Mutating an antibody Fv against a colicin D immunity protein domain

The starting design was an antibody Fv resting against a largely helical surface of a colicin D immunity protein domain-containing protein from the Chryseobacterium group, with the heavy chain doing most of the touching. All structures and outcomes here were computed, and no affinity was measured.

Target: MNITRRELINICNRFLDDKISKEEIIHFATSVMFDDEDKYECEDEIVEEILAQWDNVHTQSKINTNSIKLLRNALLKMEL

Starting design: VH: EVKLLESGPGLVAPSESLSITCTISGFPVIFLSVSWIRQPPGKGLEWLGVIMIFEGTEFNSLFKSRLSITRDNSKSQVFLEMDSLQTDDTAMYYCAKVKWKKGKIYWGQGTSVTVSS VL: EIVMTQSPKFMSTSIGDRVNITCKATQNDNGDRTWYQQKPGQSPQALIFLTSKRQTGVPARFTGSGSGTDFTLTINNVKSEDLADYFCLQEDGFLWTFGSGTKLEIK

Predicted complex (target, then binder):
Amino acid sequence: MNITRRELINICNRFLDDKISKEEIIHFATSVMFDDEDKYECEDEIVEEILAQWDNVHTQSKINTNSIKLLRNALLKMEL
Amino acid sequence: EVKLLESGPGLVAPSESLSITCTISGFPVIFLSVSWIRQPPGKGLEWLGVIMIFEGTEFNSLFKSRLSITRDNSKSQVFLEMDSLQTDDTAMYYCAKVKWKKGKIYWGQGTSVTVSS
Amino acid sequence: EIVMTQSPKFMSTSIGDRVNITCKATQNDNGDRTWYQQKPGQSPQALIFLTSKRQTGVPARFTGSGSGTDFTLTINNVKSEDLADYFCLQEDGFLWTFGSGTKLEIK
Repeated sequence: MNITRRELINICNRFLDDKISKEEIIHFATSVMFDDEDKYECEDEIVEEILAQWDNVHTQSKINTNSIKLLRNALLKMEL
Repeated sequence: EVKLLESGPGLVAPSESLSITCTISGFPVIFLSVSWIRQPPGKGLEWLGVIMIFEGTEFNSLFKSRLSITRDNSKSQVFLEMDSLQTDDTAMYYCAKVKWKKGKIYWGQGTSVTVSS
Repeated sequence: EIVMTQSPKFMSTSIGDRVNITCKATQNDNGDRTWYQQKPGQSPQALIFLTSKRQTGVPARFTGSGSGTDFTLTINNVKSEDLADYFCLQEDGFLWTFGSGTKLEIK
């Protein structure tokens, strides 16, 4: 499964709409970054960077409404 | 592809401050984590710190009191500031980015800093 | 904090020899090590990641092994182009610790 910028945008929107939690974002990122069976592909280095930072204990406390909104908007701007 | 290029003052007097700029191309700086590393002449590599997205920073505890790392997303630049330089701060200074799933580091070419009167 | 000490600090060897470079940590972090080669006048280049996996383009004569606190880079059949400094790296997310370094000279 290839993880795309559009999938990250969707995850951000679901968080902003209170459909998923911060813990669910972290769990998804961990599943992709520690994918021992190579179930996930991450060809896009921007996507990889974001997932690595969502998976990191030093940056997880910064997952909040403001930061996710900034990230989502930056991803949207690149997709246009 | 990601390219990193350091630029710095070359020569700095003792007790003065150092400012080094890392200019990045091929990757939007707003998403980027950038590490700073130095290498004194004939010695090993010393990790100085990192800036992550959302202005998060972490520093090597040996240098933490003297360091600041900041970012200007509009200029695609990351800045290393170091205070109170001494002669043993003479080193090659590098900025770097990690490619996470393979642990590969994209290194800049480095910039030489000499601390001398 | 974790300190990583490499041995030897310096080594002079002959073409065709086998060289072992060790990286010992002060405590077990349950993590992996990356090995770097730095040729004179160049930036470091990755050789081994995840303790034992070779980066693309790295000759099979470079091998990595170890676990816990003790890790080893082995260079089989040393060649003249292997003249370099060698470093181990421990990554804990965004936090890095480099080993003390090993200078390899070729006779």

Binder residues carry H: or L: for the heavy or light chain, and unprefixed residues belong to the target. Numbering is sequential along each chain.

In CDR-H1, H:Phe31 sat among Ile46, Ile50, Leu71, Ala74, Leu75 and Met78, with H:Phe27 and H:Pro28 alongside. CDR-H3 faced the acidic helix bearing Glu45, Glu48 and Glu49. CDR-H2 and CDR-L3 covered Gln53 and the loop around His58. Each mutant was built on the best design so far, called the parent.

H:I53M and L:F94Y vs. the parent: predicted to be equivalent. H:Met53 kept the isoleucine's packing and backbone hydrogen bond with Gln53. L:Tyr94 still lay against Gln53 and Asn56 but left Ala52, and its hydroxyl found no partner. Neither mutation was kept.

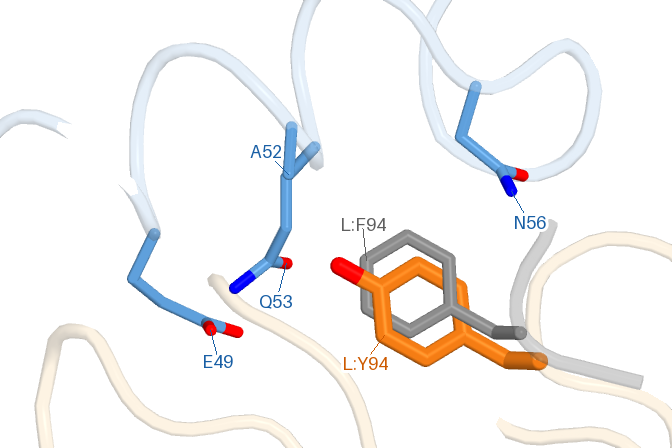
L:F94Y beside Ala52, Gln53 and Asn56, with the old side chain in gray, the new one in orange and target residues in blue. Dashes in these pictures mark polar contacts in a single prediction; some don't hold up in repeat predictions, and the text doesn't count them.

With H:M52F, H:I53M and L:L95I in place, predicted binding was stronger than for the parent. In CDR-H2, H:Phe52 packed on His58 where the methionine had touched Thr59, and H:Met53 now reached Ile50 as well as Gln53. L:Ile95 only grazed His58, which the leucine had packed against. Better nonpolar coverage by CDR-H2 is a plausible cause, though the three changes cannot be separated. This mutant became the parent.

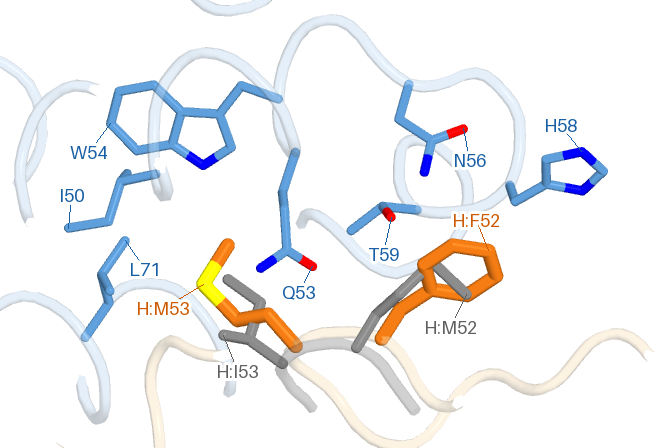
H:I53M and H:M52F near Ile50, Gln53, His58 and Thr59.

I looked at H:E58L with H:K101R, and the predicted call was no real change in binding. H:Leu58 packed on His58 but could not make the glutamate's hydrogen bond. In CDR-H3, H:Arg101 held on to Glu48 and traded a hydrogen bond to the Val32 backbone for packing on Met33. The parent stayed.

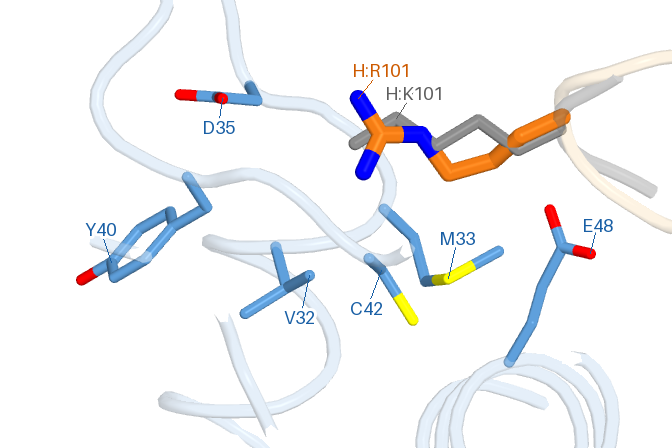
H:K101R near Val32, Met33 and Glu48.

The predicted consequence of H:F31N plus L:F94L was greatly weakened binding. The mutant could not be placed on the target with any confidence, so there were no new contacts to read. A small polar asparagine seems ill suited to the greasy pocket H:Phe31 had filled, but the ring lying on Ala52, Gln53 and Asn56 was removed too. Both mutations were dropped.

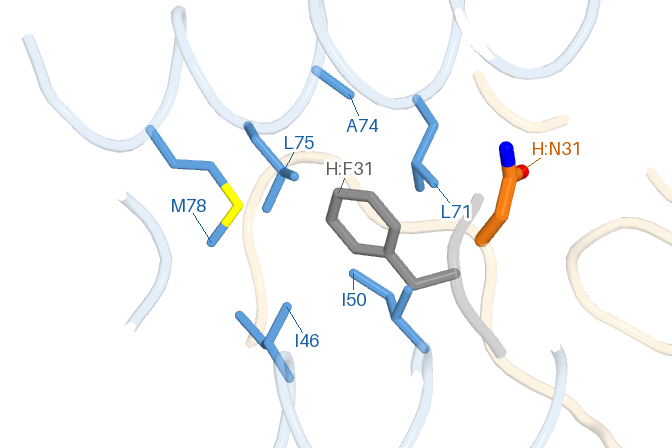
H:F31N laid onto the parent's pose, among Ile46, Ile50, Leu71, Leu75 and Met78.

Introduced into the parent, H:F27L and H:F31Y produced a predicted loss in binding. H:Leu27 touched only Ile46, whereas the phenylalanine had also covered Glu45 and Glu49. H:Tyr31 stayed in the pocket and hydrogen bonded to the backbone of Ala74 and Leu75, but stopped packing on Leu75. Those bonds apparently did not make up for the lost packing, and the mutant was set aside.

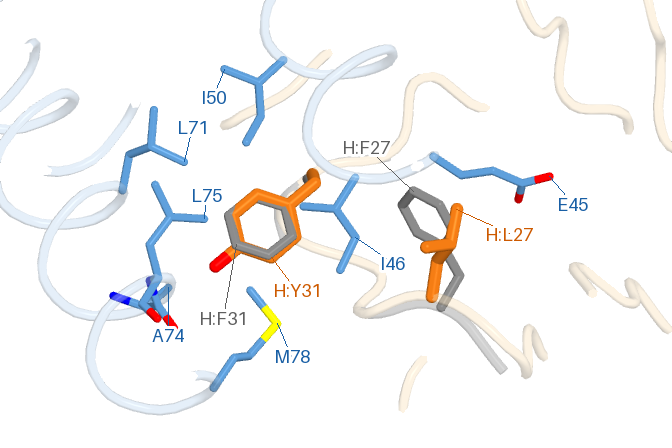
H:F31Y and H:F27L against Glu45, Ile46, Ala74 and Leu75.

H:F27Q, H:S33P and H:W100F vs. the parent: weaker in the prediction. H:Gln27 hydrogen bonded to Glu49 but left Glu45. H:Ser33 had bonded to Glu49 through both backbone and side chain, while proline, with no amide hydrogen or hydroxyl, simply packed on Gln53. H:Phe100 touched Met33 and Ala52, giving up the tryptophan's contact with Glu49. A looser grip on that glutamate may have mattered, and none of the three was kept.

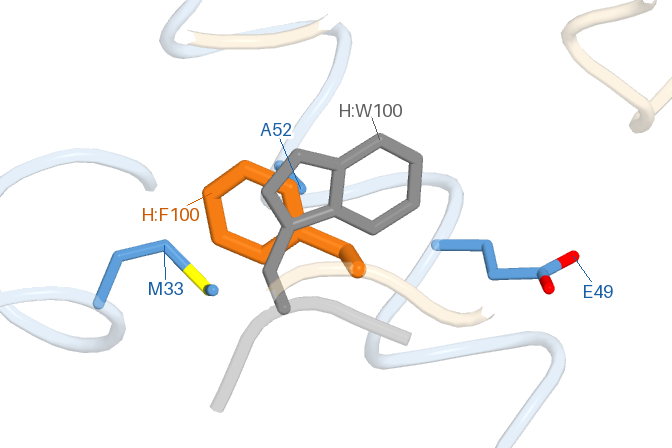
H:W100F beside Met33, Glu49 and Ala52.

With H:K99R and H:K101R in place, modelled binding was stronger than for the parent. H:Lys99 had formed a salt bridge with Glu45, and the arginine bridged Glu48 too, as its broad guanidinium group is well suited to do. H:Arg101 moved from Val32 and Glu48 to the Met33 backbone and Phe34, while H:Lys102 settled on Glu48. Since H:K101R had earlier been part of a neutral pair, I suspect H:Arg99 mattered more, but it was not tested alone. Both were carried forward.

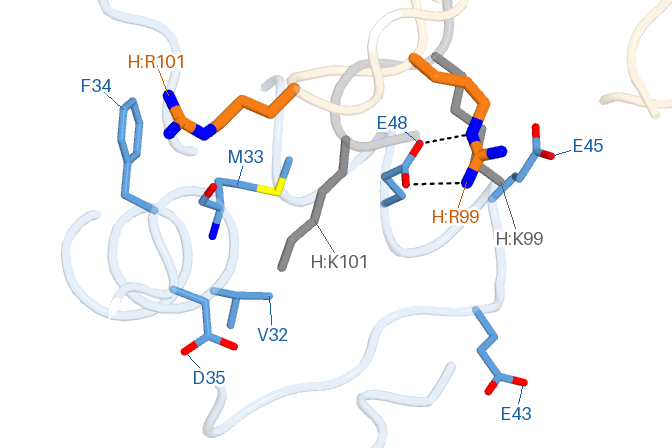
H:K101R and H:K99R near Met33, Phe34, Glu45 and Glu48.

I looked at H:F27I, H:K102Y and L:F94Y together, and the predicted call was reduced binding. H:Ile27, like the leucine before it, reached only Ile46. H:Tyr102 made no lasting contact, removing a positive charge that had rested on Glu48. L:Tyr94 kept Asn56 but left Ala52 and Gln53. Every changed site lost contact, and the parent was retained.

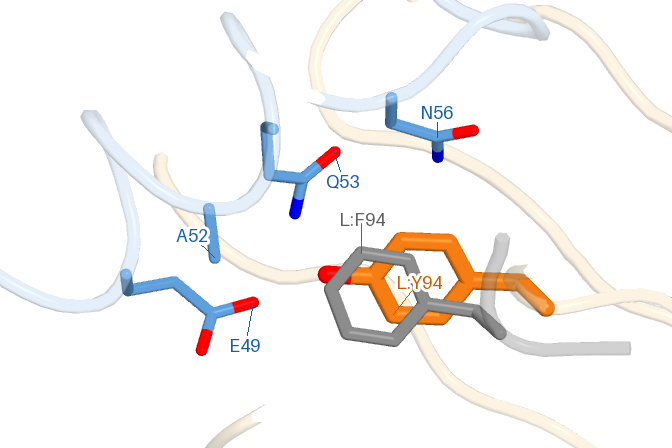
L:F94Y next to Ala52, Gln53 and Asn56.

The expected consequence of H:F52T with L:D92H was weakened binding. The short threonine kept Thr59 but missed His58, and L:92 had no stable target contact as either residue. The pose also shifted, taking H:Phe27 off Glu45 and Glu49 and H:Pro28 off Ile46. The ring at H:52 may have helped to seat the Fv. These mutations were discarded.

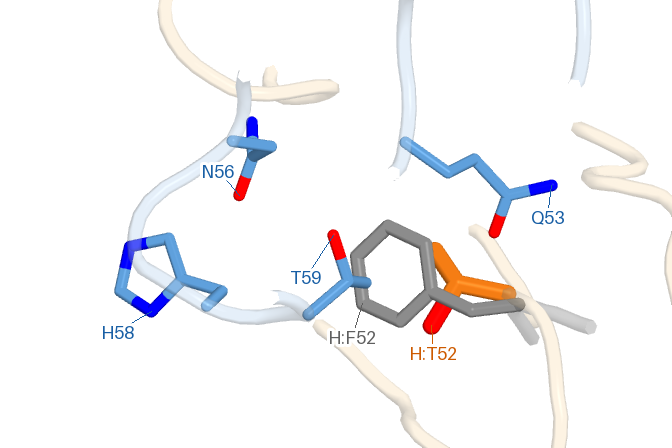
H:F52T beside His58 and Thr59.

Introduced into the parent, H:F31L, H:F52H and L:F94T produced a loss in computed binding. H:Leu31 kept the backbone bond to Gln53 but none of the pocket packing, which suggests that being hydrophobic was not enough there. H:His52 touched only Thr59, and L:Thr94 moved to His58, which H:Glu58 and L:Ile95 both left. New hydrogen bonds to Gln53 and Asn56 elsewhere apparently did not compensate, and the parent stood.

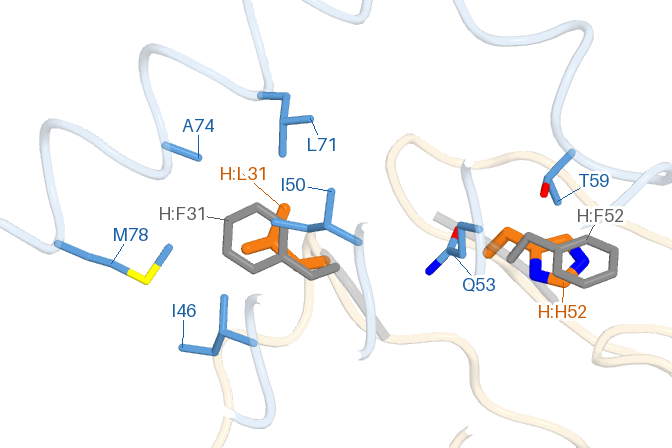
H:F31L and H:F52H with Ile46, Ile50, Gln53, Thr59 and Leu71.

H:F52L and L:G93K vs. the parent: predicted weaker. Where the glycine had made no lasting contact, L:Lys93 packed on Phe34 and formed a salt bridge and a hydrogen bond with Asp55. H:Leu52, however, only brushed the His58 loop, and H:Arg101 and H:Lys102 lost their packing on Phe34 and Glu48. An attractive new salt bridge did not guarantee a better interface, and the pair was dropped.

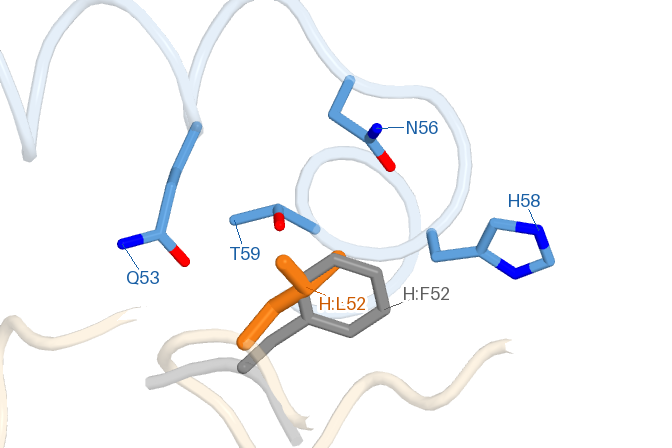
H:F52L near Gln53, Asn56, His58 and Thr59.

With H:F27Y, H:V98T and L:G93A in place, predicted binding was weaker than for the parent. H:Tyr27 gained a hydrogen bond to Glu45 but left Glu49, while H:Thr98 and L:Ala93 hardly met the target. H:Pro28 came off Ile46, and both H:Phe31 and H:Met53 lost their backbone bonds to Gln53. That disturbance could explain the result, though its source is unclear. Nothing was kept.

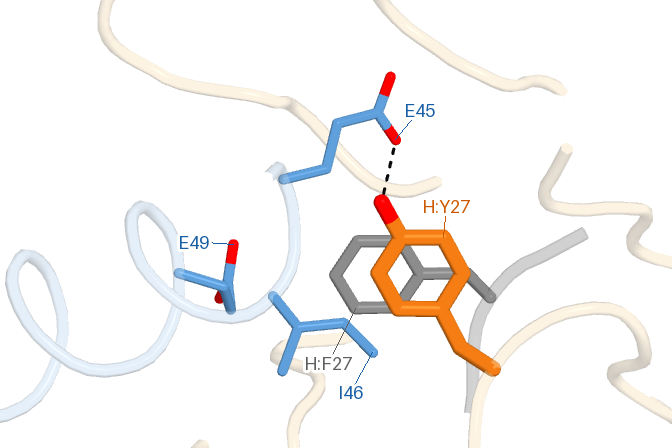
H:F27Y against Glu45, Ile46 and Glu49.

I looked at H:L32A with H:G56E, and the predicted call was enhanced binding. H:32 only skimmed Glu49 and Gln53, before and after. In CDR-H2, H:Glu56 replaced a glycine that had no stable contact, packing on Lys62 and forming a salt bridge with it. H:Phe54 also reached Lys62, and H:Phe52 reached Gln53. The charge pairing is the most visible explanation, although the alanine may have helped the loops settle. This became the parent.

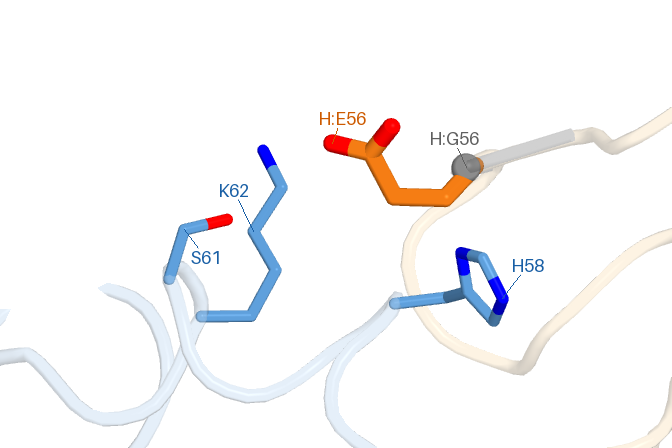
H:G56E near His58, Ser61 and Lys62.

The predicted consequence of H:F54D plus H:E58L was weakened binding. H:Asp54 touched Lys62 without forming a salt bridge and lost the ring's packing on Ser67. H:Leu58 again kept His58 without the hydrogen bond, and H:Arg101 lost a salt bridge to Asp35. H:E58L had been tolerated earlier, making the aspartate the likelier cause. The parent was unchanged.

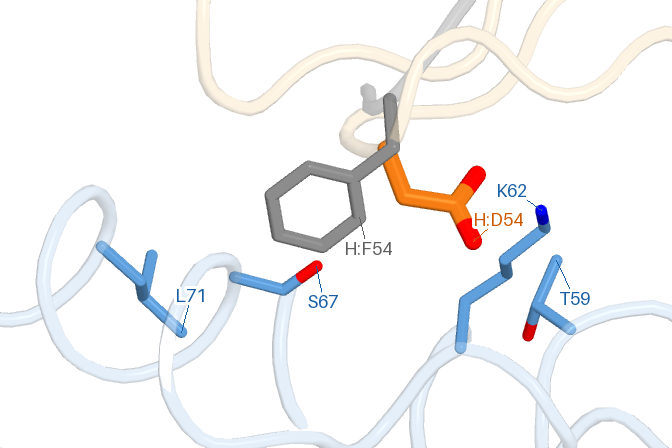
H:F54D beside Lys62, Ser67 and Leu71.

Introduced into the parent, H:I30R, H:E58L and H:V98M produced a predicted gain in binding. H:Arg30 brushed Leu70 and Leu71 as well as the Ala74 that isoleucine had grazed. H:Met98 was as marginal at Glu49 as valine had been, and H:Leu58 packed on His58 without the hydrogen bond. The mutated sites' own contacts do not explain the gain, but H:Met53 now packed on Leu71 and H:Phe54 on Leu70, so the effect may have been indirect. All three were carried forward.

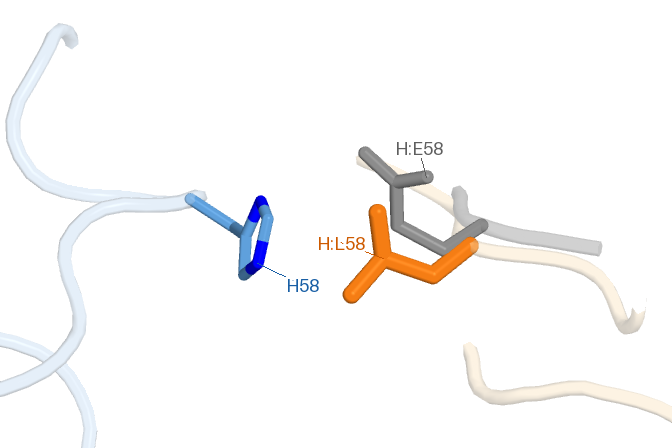
H:E58L against His58.

H:F54D and L:R33F vs. the parent: weaker by prediction. H:Asp54 kept only Lys62, giving up Ser67 and Leu70. L:33, in CDR-L1, had no lasting target contact either way, and H:Tyr106 stopped packing on Glu45. This second loss with aspartate suggests that a nearby lysine was not reason enough to replace the ring with an acid. The mutant was not kept.

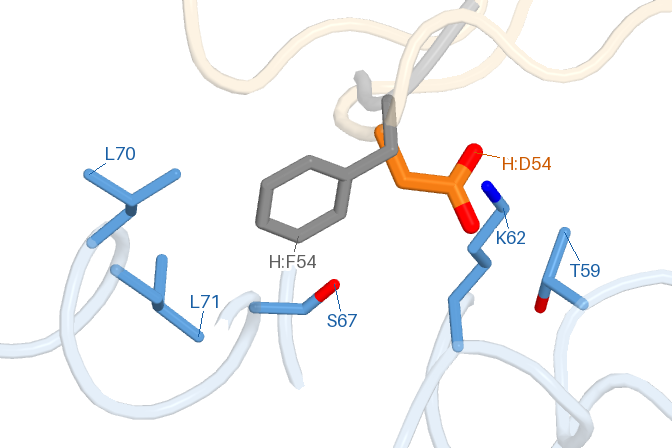
H:F54D with Lys62, Ser67 and Leu70.

The best design overall carried H:I30R, H:L32A, H:M52F, H:I53M, H:G56E, H:E58L, H:V98M, H:K99R, H:K101R and L:L95I. It was predicted to bind far better than the start, with a confidently modelled interface.

Final design: VH: EVKLLESGPGLVAPSESLSITCTISGFPVRFASVSWIRQPPGKGLEWLGVIFMFEETLFNSLFKSRLSITRDNSKSQVFLEMDSLQTDDTAMYYCAKMRWRKGKIYWGQGTSVTVSS VL: EIVMTQSPKFMSTSIGDRVNITCKATQNDNGDRTWYQQKPGQSPQALIFLTSKRQTGVPARFTGSGSGTDFTLTINNVKSEDLADYFCLQEDGFIWTFGSGTKLEIK

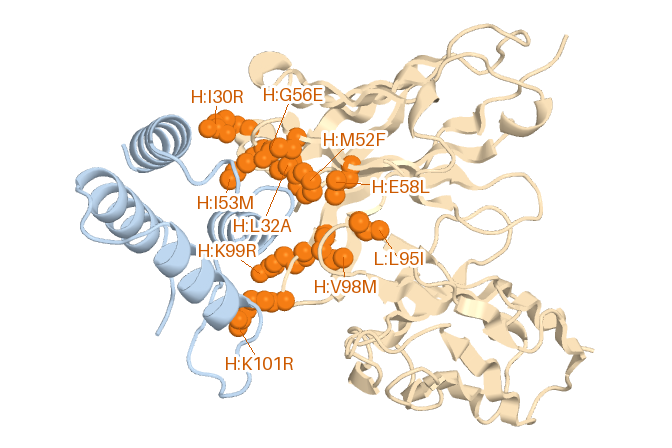
The final complex, with the target in pale blue, the binder in pale orange and side chains that differ from the start as orange spheres.

Every mutant combined several changes, so preferences at single positions remain inferences. The predictions favored phenylalanine at H:31, filling the pocket lined by Ile46, Ile50, Leu71 and Leu75, and at H:27, lying across Glu45, Ile46 and Glu49. In CDR-H2 they favored large nonpolar side chains: H:Phe52 by Gln53 and Thr59, H:Met53 reaching Ile50 and Leu71, and H:Phe54 on Ser67 and Leu70. L:Phe94 covered Ala52, Gln53 and Asn56, and no replacement there appeared in an improved mutant.

The acidic helix was best served by positive charges and hydrogen-bond donors, with H:Arg99 bridging Glu45 and Glu48, and H:Lys97, H:Ser33 and H:Trp100 holding Glu49. An acid appeared to suit H:56, next to Lys62, while H:58 accepted glutamate or leucine against His58. The predictions argued against shrinking those aromatic side chains or making them more polar at H:27, H:31, H:52 and H:54, against proline at H:33, and against trading established packing for a new hydrogen bond or salt bridge.